A nanobody against the bacterial DUF5619 domain

An exposed stretch of protein chain poses a mixed chemical problem. Its backbone offers hydrogen bonds and its aliphatic side chains favor burial, while the charges around it give up their water reluctantly. The site on this bacterial DUF5619 domain-containing protein was of that kind: a strand running into a loop, with leucines flanked by acidic residues and a largely polar helix nearby.

The target sequence was: MTTCPVLTREMLPEPVDLLLADEALDFSRAKKAAEQRARELCTEPMLLAWHDRAAGRSSPDIVCCREDLPSWLAYGLSRGGDLIIDINDEAFVFVYRRV

The starting nanobody (VHH) was: EVQVVESGGGLVQPGGSLRLSCAASGFSLSGRNIFVAWYRQAPGNQHERVAIIFDQGNTIYRDSVKGRFTISRDNAKNTGYLQMNSLKSEDTAVYYCATLRVRGPVGVLERSYWGQGTQVTVSS

Modelled complex:
Amino acid sequence: MTTCPVLTREMLPEPVDLLLADEALDFSRAKKAAEQRARELCTEPMLLAWHDRAAGRSSPDIVCCREDLPSWLAYGLSRGGDLIIDINDEAFVFVYRRV
Amino acid sequence: EVQVVESGGGLVQPGGSLRLSCAASGFSLSGRNIFVAWYRQAPGNQHERVAIIFDQGNTIYRDSVKGRFTISRDNAKNTGYLQMNSLKSEDTAVYYCATLRVRGPVGVLERSYWGQGTQVTVSS
Repeated sequence: MTTCPVLTREMLPEPVDLLLADEALDFSRAKKAAEQRARELCTEPMLLAWHDRAAGRSSPDIVCCREDLPSWLAYGLSRGGDLIIDINDEAFVFVYRRV
Repeated sequence: EVQVVESGGGLVQPGGSLRLSCAASGFSLSGRNIFVAWYRQAPGNQHERVAIIFDQGNTIYRDSVKGRFTISRDNAKNTGYLQMNSLKSEDTAVYYCATLRVRGPVGVLERSYWGQGTQVTVSS
């Protein structure tokens, strides 16, 4: 059984940082903030992948087979993900493709 | 012109206490959307955020320091602080103060100013 690597900031290509002052920040509000910022940076951002550290959940939910990247991140980057929104030092990460 | 300077580091025994200071000059800490954070880096590790205090005074701590460290700010002195109690050898690192300016309701990080760091060593 291969364990998935733990996400580190160095794995993220040129992340865009958001710092939200919300102690109870949940996935829904994090996603809304990420989408709002993504729309400021491109016309129709397409969400490819995401990670919620506290919940231990990611999308796509793929069995990890890589030693160097979490599977959700590898998927997002391989599908052309080029806009990475990093919220509260990797508490939430969203991978978008600019369209 | 804009500067952030840390002080207060040193050598301390396990269980001891230190108070770090983060003096800002060339800009005011009292503005909206100005946050103060403390980061640390031990040799061979990445920087990690230890604590952050937001402009409205709410705080977030890394789990490993929660209950032992307290971040605060004194806007009249334009200075941030990190009170570190019950220190452990694992807390040994260079500590950096960062002042963070954000824009908009989603907290876009616009600028950060970092000091040069202050060494904290916890050793018997």

All structures and effects on binding described here were a prediction model's presumably reasonable guesses, and none was measured. Residues are numbered sequentially along each chain, without an antibody numbering scheme.

In the starting model, the binder's CDR3 lay along target D17 to L19 and reached the helix bearing A33, Q36 and R37. CDR2 met the target loop from L20 to E23, and framework residue R49 formed a salt bridge with target D89. Each mutant carried one swap and was compared with the working design, the best variant up to that point.

The first swap, F54I, replaced a CDR2 phenylalanine that rested against target L20 and A21. The mutant came out far behind in the prediction, and it could not be placed reliably on the target. Isoleucine is also hydrophobic, so the reach or flat shape of the ring was probably what suited this loop.

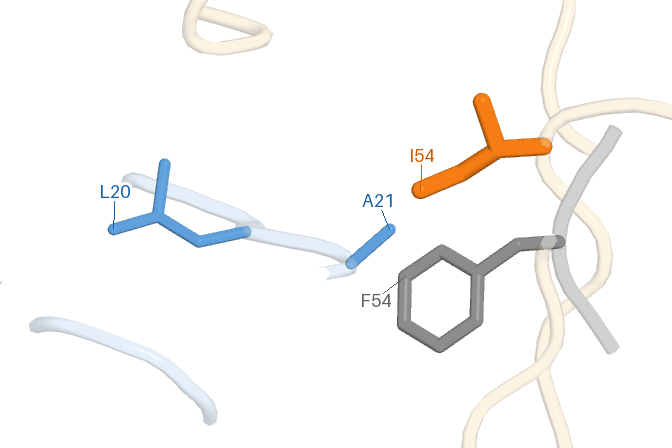
F54I is shown beside target L20 and A21, with the old side chain gray, the new one orange and target residues blue. Here and below, any dashes link polar atoms that lie close in one sampled model; only those that persist from model to model count as bonds in the text.

In CDR3, P105T exchanged a proline that only grazed target Q36. The prediction put this mutant far behind, with no dependable binding geometry. So faint a contact did not explain the loss; the proline may instead have helped hold CDR3 in shape.

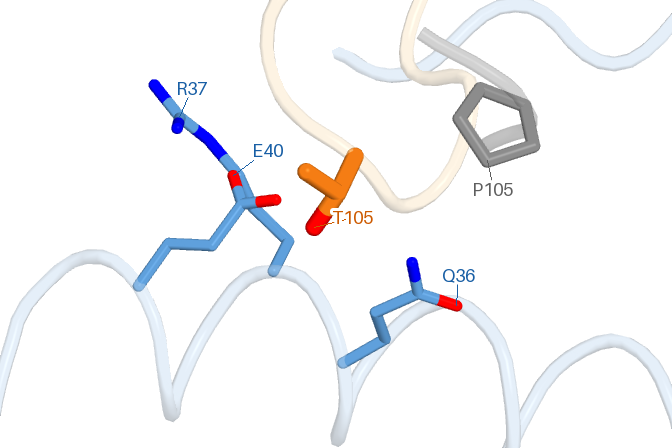
P105T is laid onto the earlier design's pose, near target Q36, R37 and E40.

The neighboring binder residue, V106, sat against target L18, A33 and Q36, and V106Y gave it an aromatic side chain. This mutant came out about level and was not retained. Tyrosine kept A33 and Q36 but lost L18, suggesting that there was room for a ring but no net benefit from one.

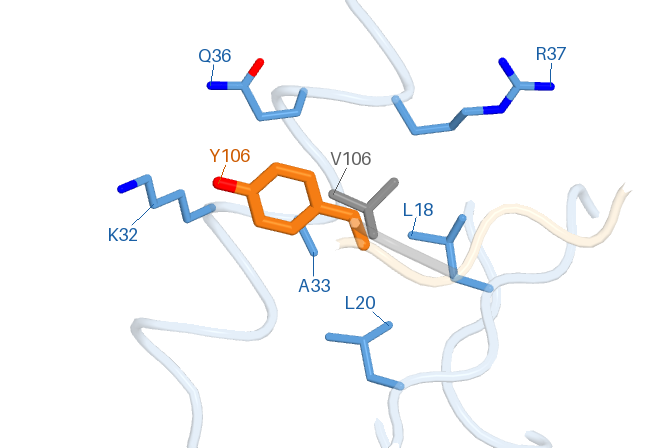
V106Y appears among target L18, L20, K32, A33, Q36 and R37.

V108D put a carboxylate in place of a CDR3 valine that touched target L18 and R37. It fell behind the working design, and its modelled position was uncertain. Although aspartate can pair with arginine, any such attraction was probably outweighed by lost nonpolar contact and the cost of stripping water from a charge.

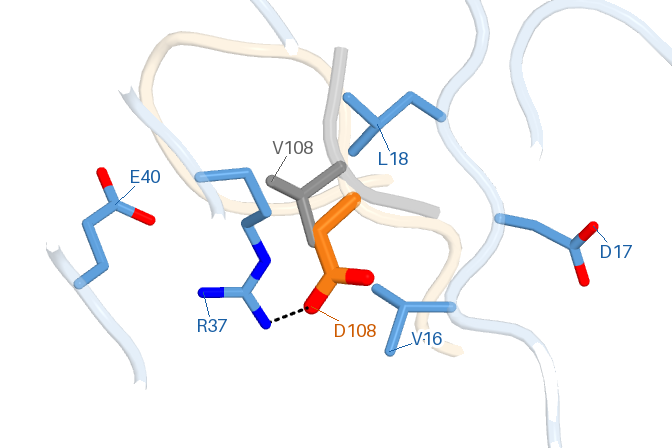
V108D is drawn with target V16, D17, L18, R37 and E40.

Back in CDR2, I60W enlarged an isoleucine that leaned on target E23. The mutant trailed by a wide margin in the prediction. No convincing complex emerged, perhaps because the indole was too bulky for the space beside the target loop.

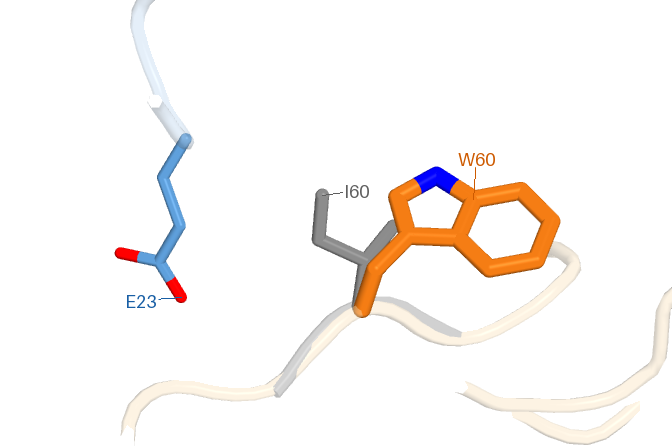
I60W is superimposed on the earlier design's pose, next to target E23.

G107K added a long, charged side chain to the CDR3 glycine whose backbone was hydrogen bonded to that of target L19. This mutant finished far behind, without a trustworthy placement. A side chain may have obstructed the close approach of the two backbones, or disfavored a conformation that glycine adopts easily.

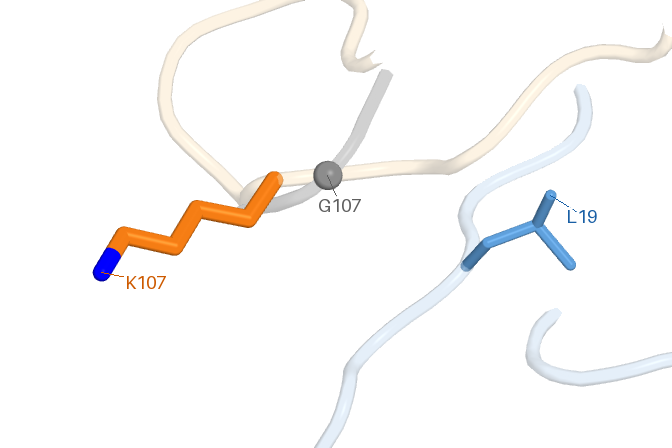
G107K is laid onto the earlier design's pose, beside target L19.

Q56N shortened a CDR2 glutamine that had no consistent contact with the target. It came out ahead in the prediction and became the working design. The asparagine brushed target A21, too lightly to account clearly for the gain, though a shorter, less flexible amide may have fitted the edge of the loop more easily.

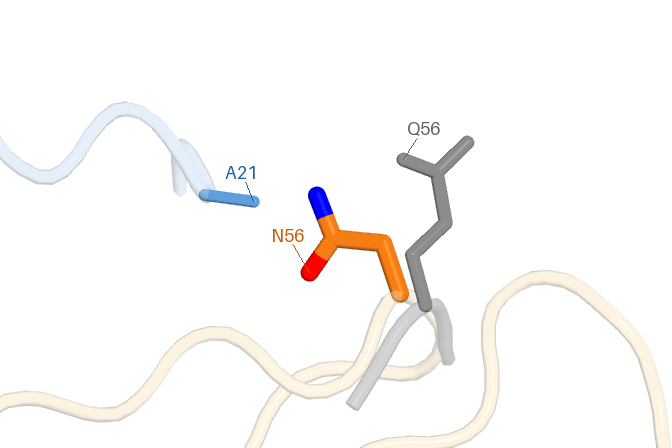
Q56N is shown next to target A21.

With N56 in place, G107V introduced a small branched side chain where the binder's backbone paired with target L19. The prediction left it far behind and gave no reliable arrangement of the two proteins. Valine is uncharged, so the earlier result with lysine was unlikely to reflect charge alone.

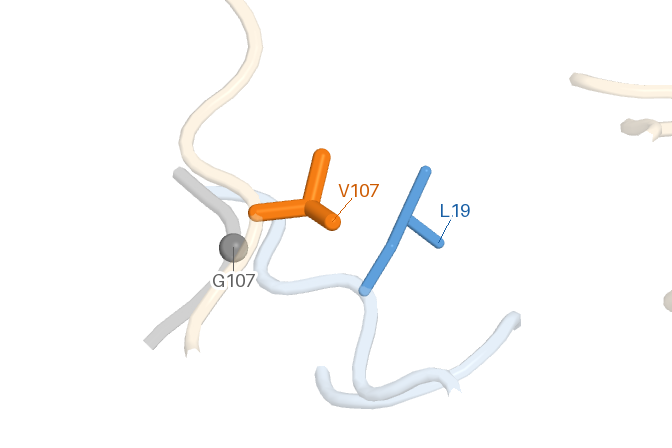
G107V is drawn with target L19.

N56F exchanged the binder's new asparagine, in glancing contact with target A21, for phenylalanine. The mutant came out behind, and N56 stayed. The ring found no lasting partner, although binder I60 gained contact with target A21. A large hydrophobic group was presumably left exposed where a small polar one had been comfortable.

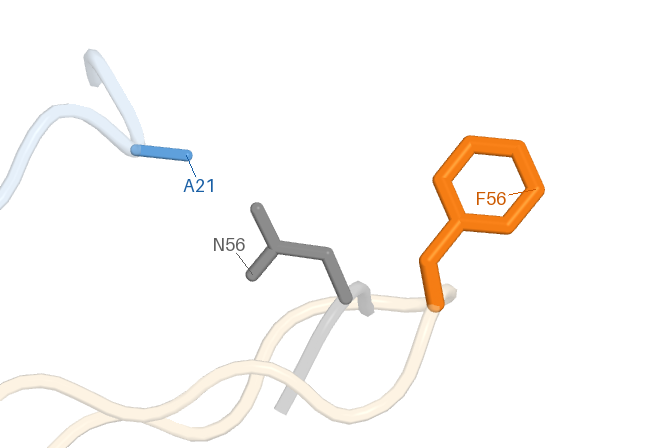
N56F appears alongside target A21.

In CDR3, L109 lay against target D17, and their backbones shared a hydrogen bond. The swap L109H put the mutant far behind in the prediction, with its placement unresolved. Histidine offers the same backbone groups, which suggested that the aliphatic side chain helped keep this segment seated.

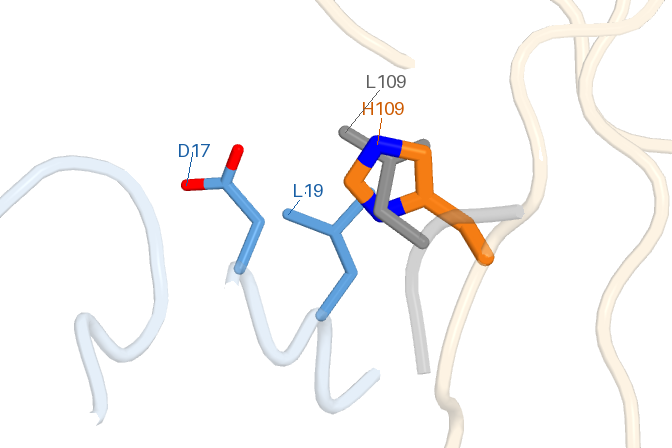
L109H is shown with target D17 and L19.

V106N placed an amide where the binder's valine met target L18, A33 and Q36. The outcome was roughly a tie, and valine was retained. Asparagine touched A33 and hydrogen bonded to Q36 but gave up L18. Elsewhere, binder F54 gained contact with target L19, while binder Y39 lost contact with target D89. These gains and losses apparently cancelled.

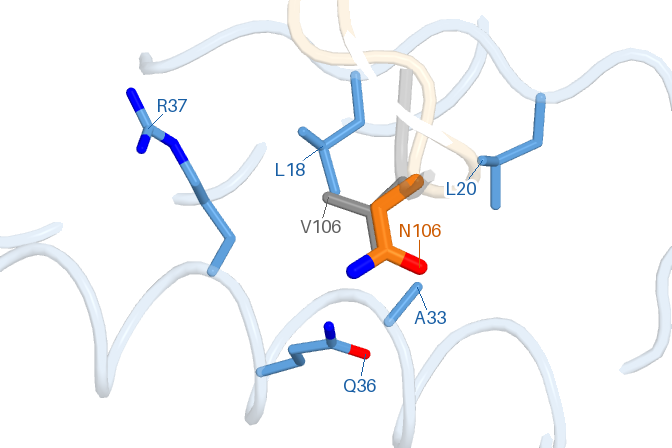
V106N is drawn among target L18, L20, A33, Q36 and R37.

V106I added one carbon to the same valine, again facing target L18, A33 and Q36. The prediction placed this mutant ahead, and the swap joined Q56N in the working design. Isoleucine preserved those contacts and also reached target R37. It probably filled the space between strand and helix more fully, without surrendering L18 as tyrosine and asparagine had.

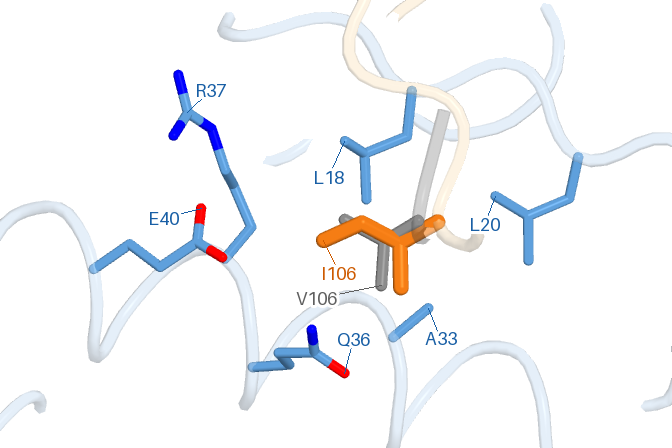
V106I appears with target L18, L20, A33, Q36, R37 and E40.

L109N substituted a small amide for the binder leucine that lay against target D17 and paired with its backbone. This mutant ended far behind and could not be positioned with any certainty. Together with the histidine result, it pointed to a preference for a nonpolar side chain, despite the acidic neighbor.

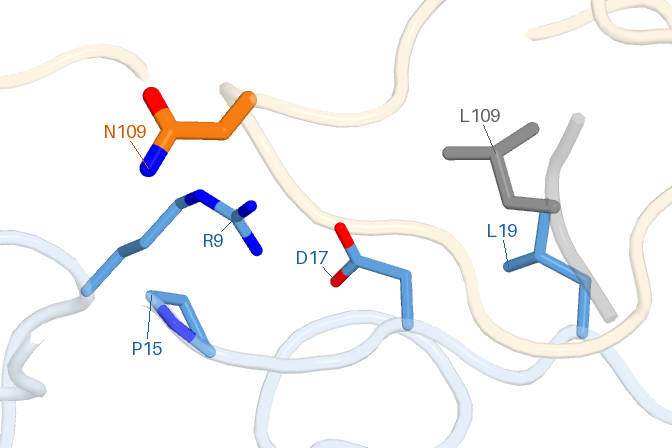
L109N is overlaid on the earlier design's pose, with target R9, P15, D17 and L19.

F54I was then made in the design carrying N56 and I106, again removing the ring that lay over target L20 and A21. Once more it came out far behind in the prediction, with no credible complex. The retained swaps evidently did not make up for the phenylalanine.

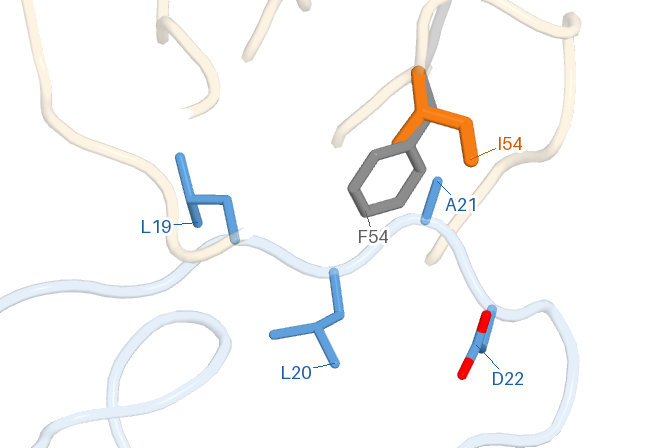
F54I is laid onto the earlier design's pose, beside target L19, L20, A21 and D22.

N58M replaced a CDR2 asparagine that hydrogen bonded to the backbone of target A21 and touched E23. The mutant moved ahead in the prediction, and the swap was carried forward. Methionine lay along target A21, D22 and E23, while binder N56 took over the hydrogen bond to A21. Binder I52 and F54 also gained contact with target L19. In the framework, Y39 lost a hydrogen bond to target D89, and Q46 parted from target T8 and E10. A closer fit around the central loop seemingly outweighed these peripheral losses.

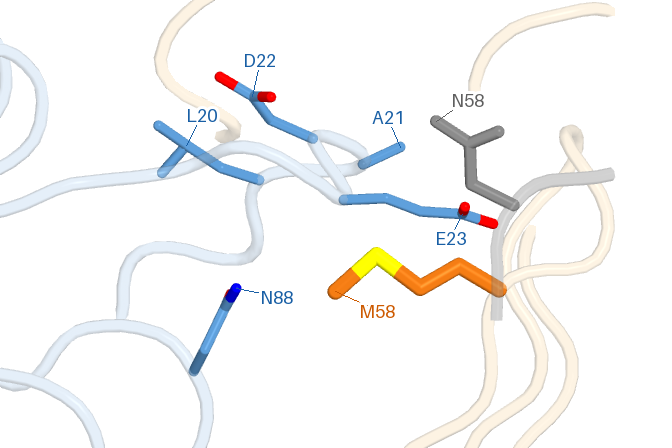
N58M is shown with target L20, A21, D22, E23 and N88.

G107L placed a larger aliphatic group on the binder glycine that was hydrogen bonded to target L19. It came out far behind the working design. The new leucine touched L19, but the backbone bond disappeared, as did the contacts of binder F35 and I52 with L19 and the bond from binder N56 to target A21. Binder R49 now met target L19, binder I60 met target D89, and binder R62 approached the similarly charged target R9. The interface appeared to have shifted, consistent with a lack of room for lysine, valine or leucine at this position.

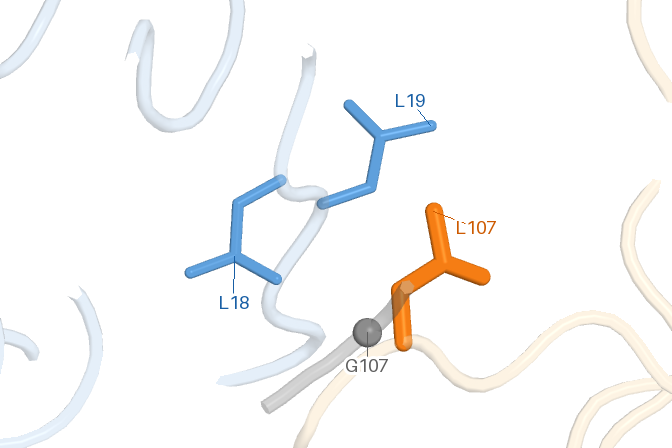
G107L is drawn beside target L18 and L19.

L109I moved the branch point of a binder leucine that by this stage only skimmed target D17. This mutant came out ahead in the prediction, and the swap was kept. Isoleucine settled against target L19. It retained the nonpolar character that histidine and asparagine lacked, and its shape probably presented that surface better to the target leucine.

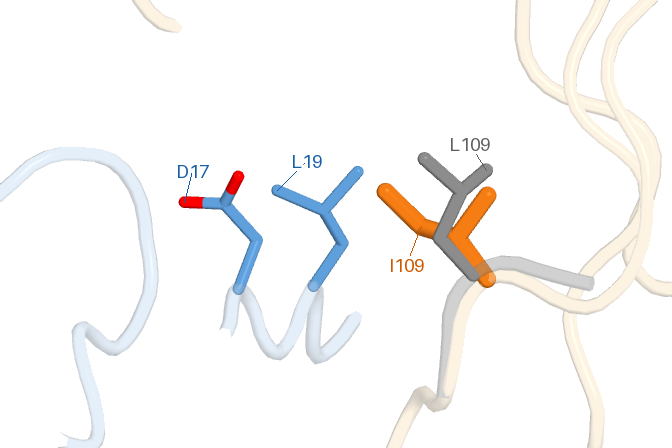
L109I appears with target D17 and L19.

The best design of the series combined Q56N, N58M, V106I and L109I. It came out far ahead of the starting nanobody in the prediction, and its interface was modelled with confidence.

Its sequence was: EVQVVESGGGLVQPGGSLRLSCAASGFSLSGRNIFVAWYRQAPGNQHERVAIIFDNGMTIYRDSVKGRFTISRDNAKNTGYLQMNSLKSEDTAVYYCATLRVRGPIGVIERSYWGQGTQVTVSS

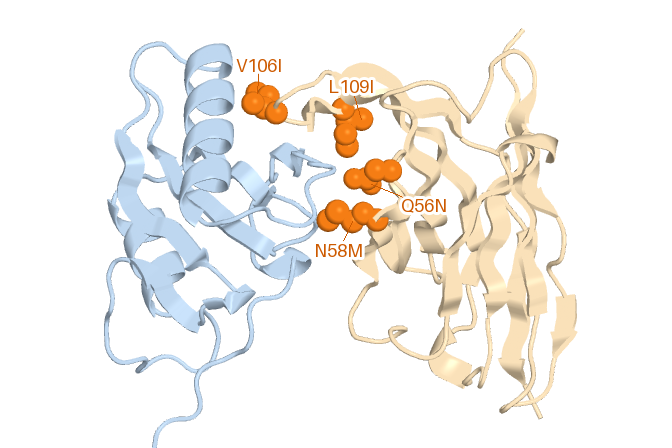
The whole final complex is shown with the target pale blue, the binder pale orange and the side chains that differ from the start as orange spheres.

Overall, the predictions favored a binder that paired with the backbone of target L19 and surrounded its side chain with nonpolar groups. Binder G107 supplied the hydrogen bond, and F35, I52, F54 and I109 supplied the cover. Along target L20 to E23, the preferred CDR2 had an aromatic ring at 54, a short amide at 56 to bond with the backbone of A21, and a flexible methionine at 58. Against the target helix, CDR3 did best with proline at 105, isoleucine at 106 and valine at 108, although 106 also tolerated tyrosine and asparagine. Salt bridges from binder R49 to target D17 and D89, and from binder R103 to target E40, bordered this core. Both arginines also lay near positive target residues, and no swap tested their worth.

The predictions disfavored adding a side chain at binder position 107, removing the ring at 54 or the proline at 105, and placing large aromatics at 56 or 60. They also went against an acid at 108 and polar groups at 109. Despite the many charges on this target, the best predicted binding came from modestly sized, mostly nonpolar side chains that left the backbone hydrogen bonds to target L19 and A21 intact.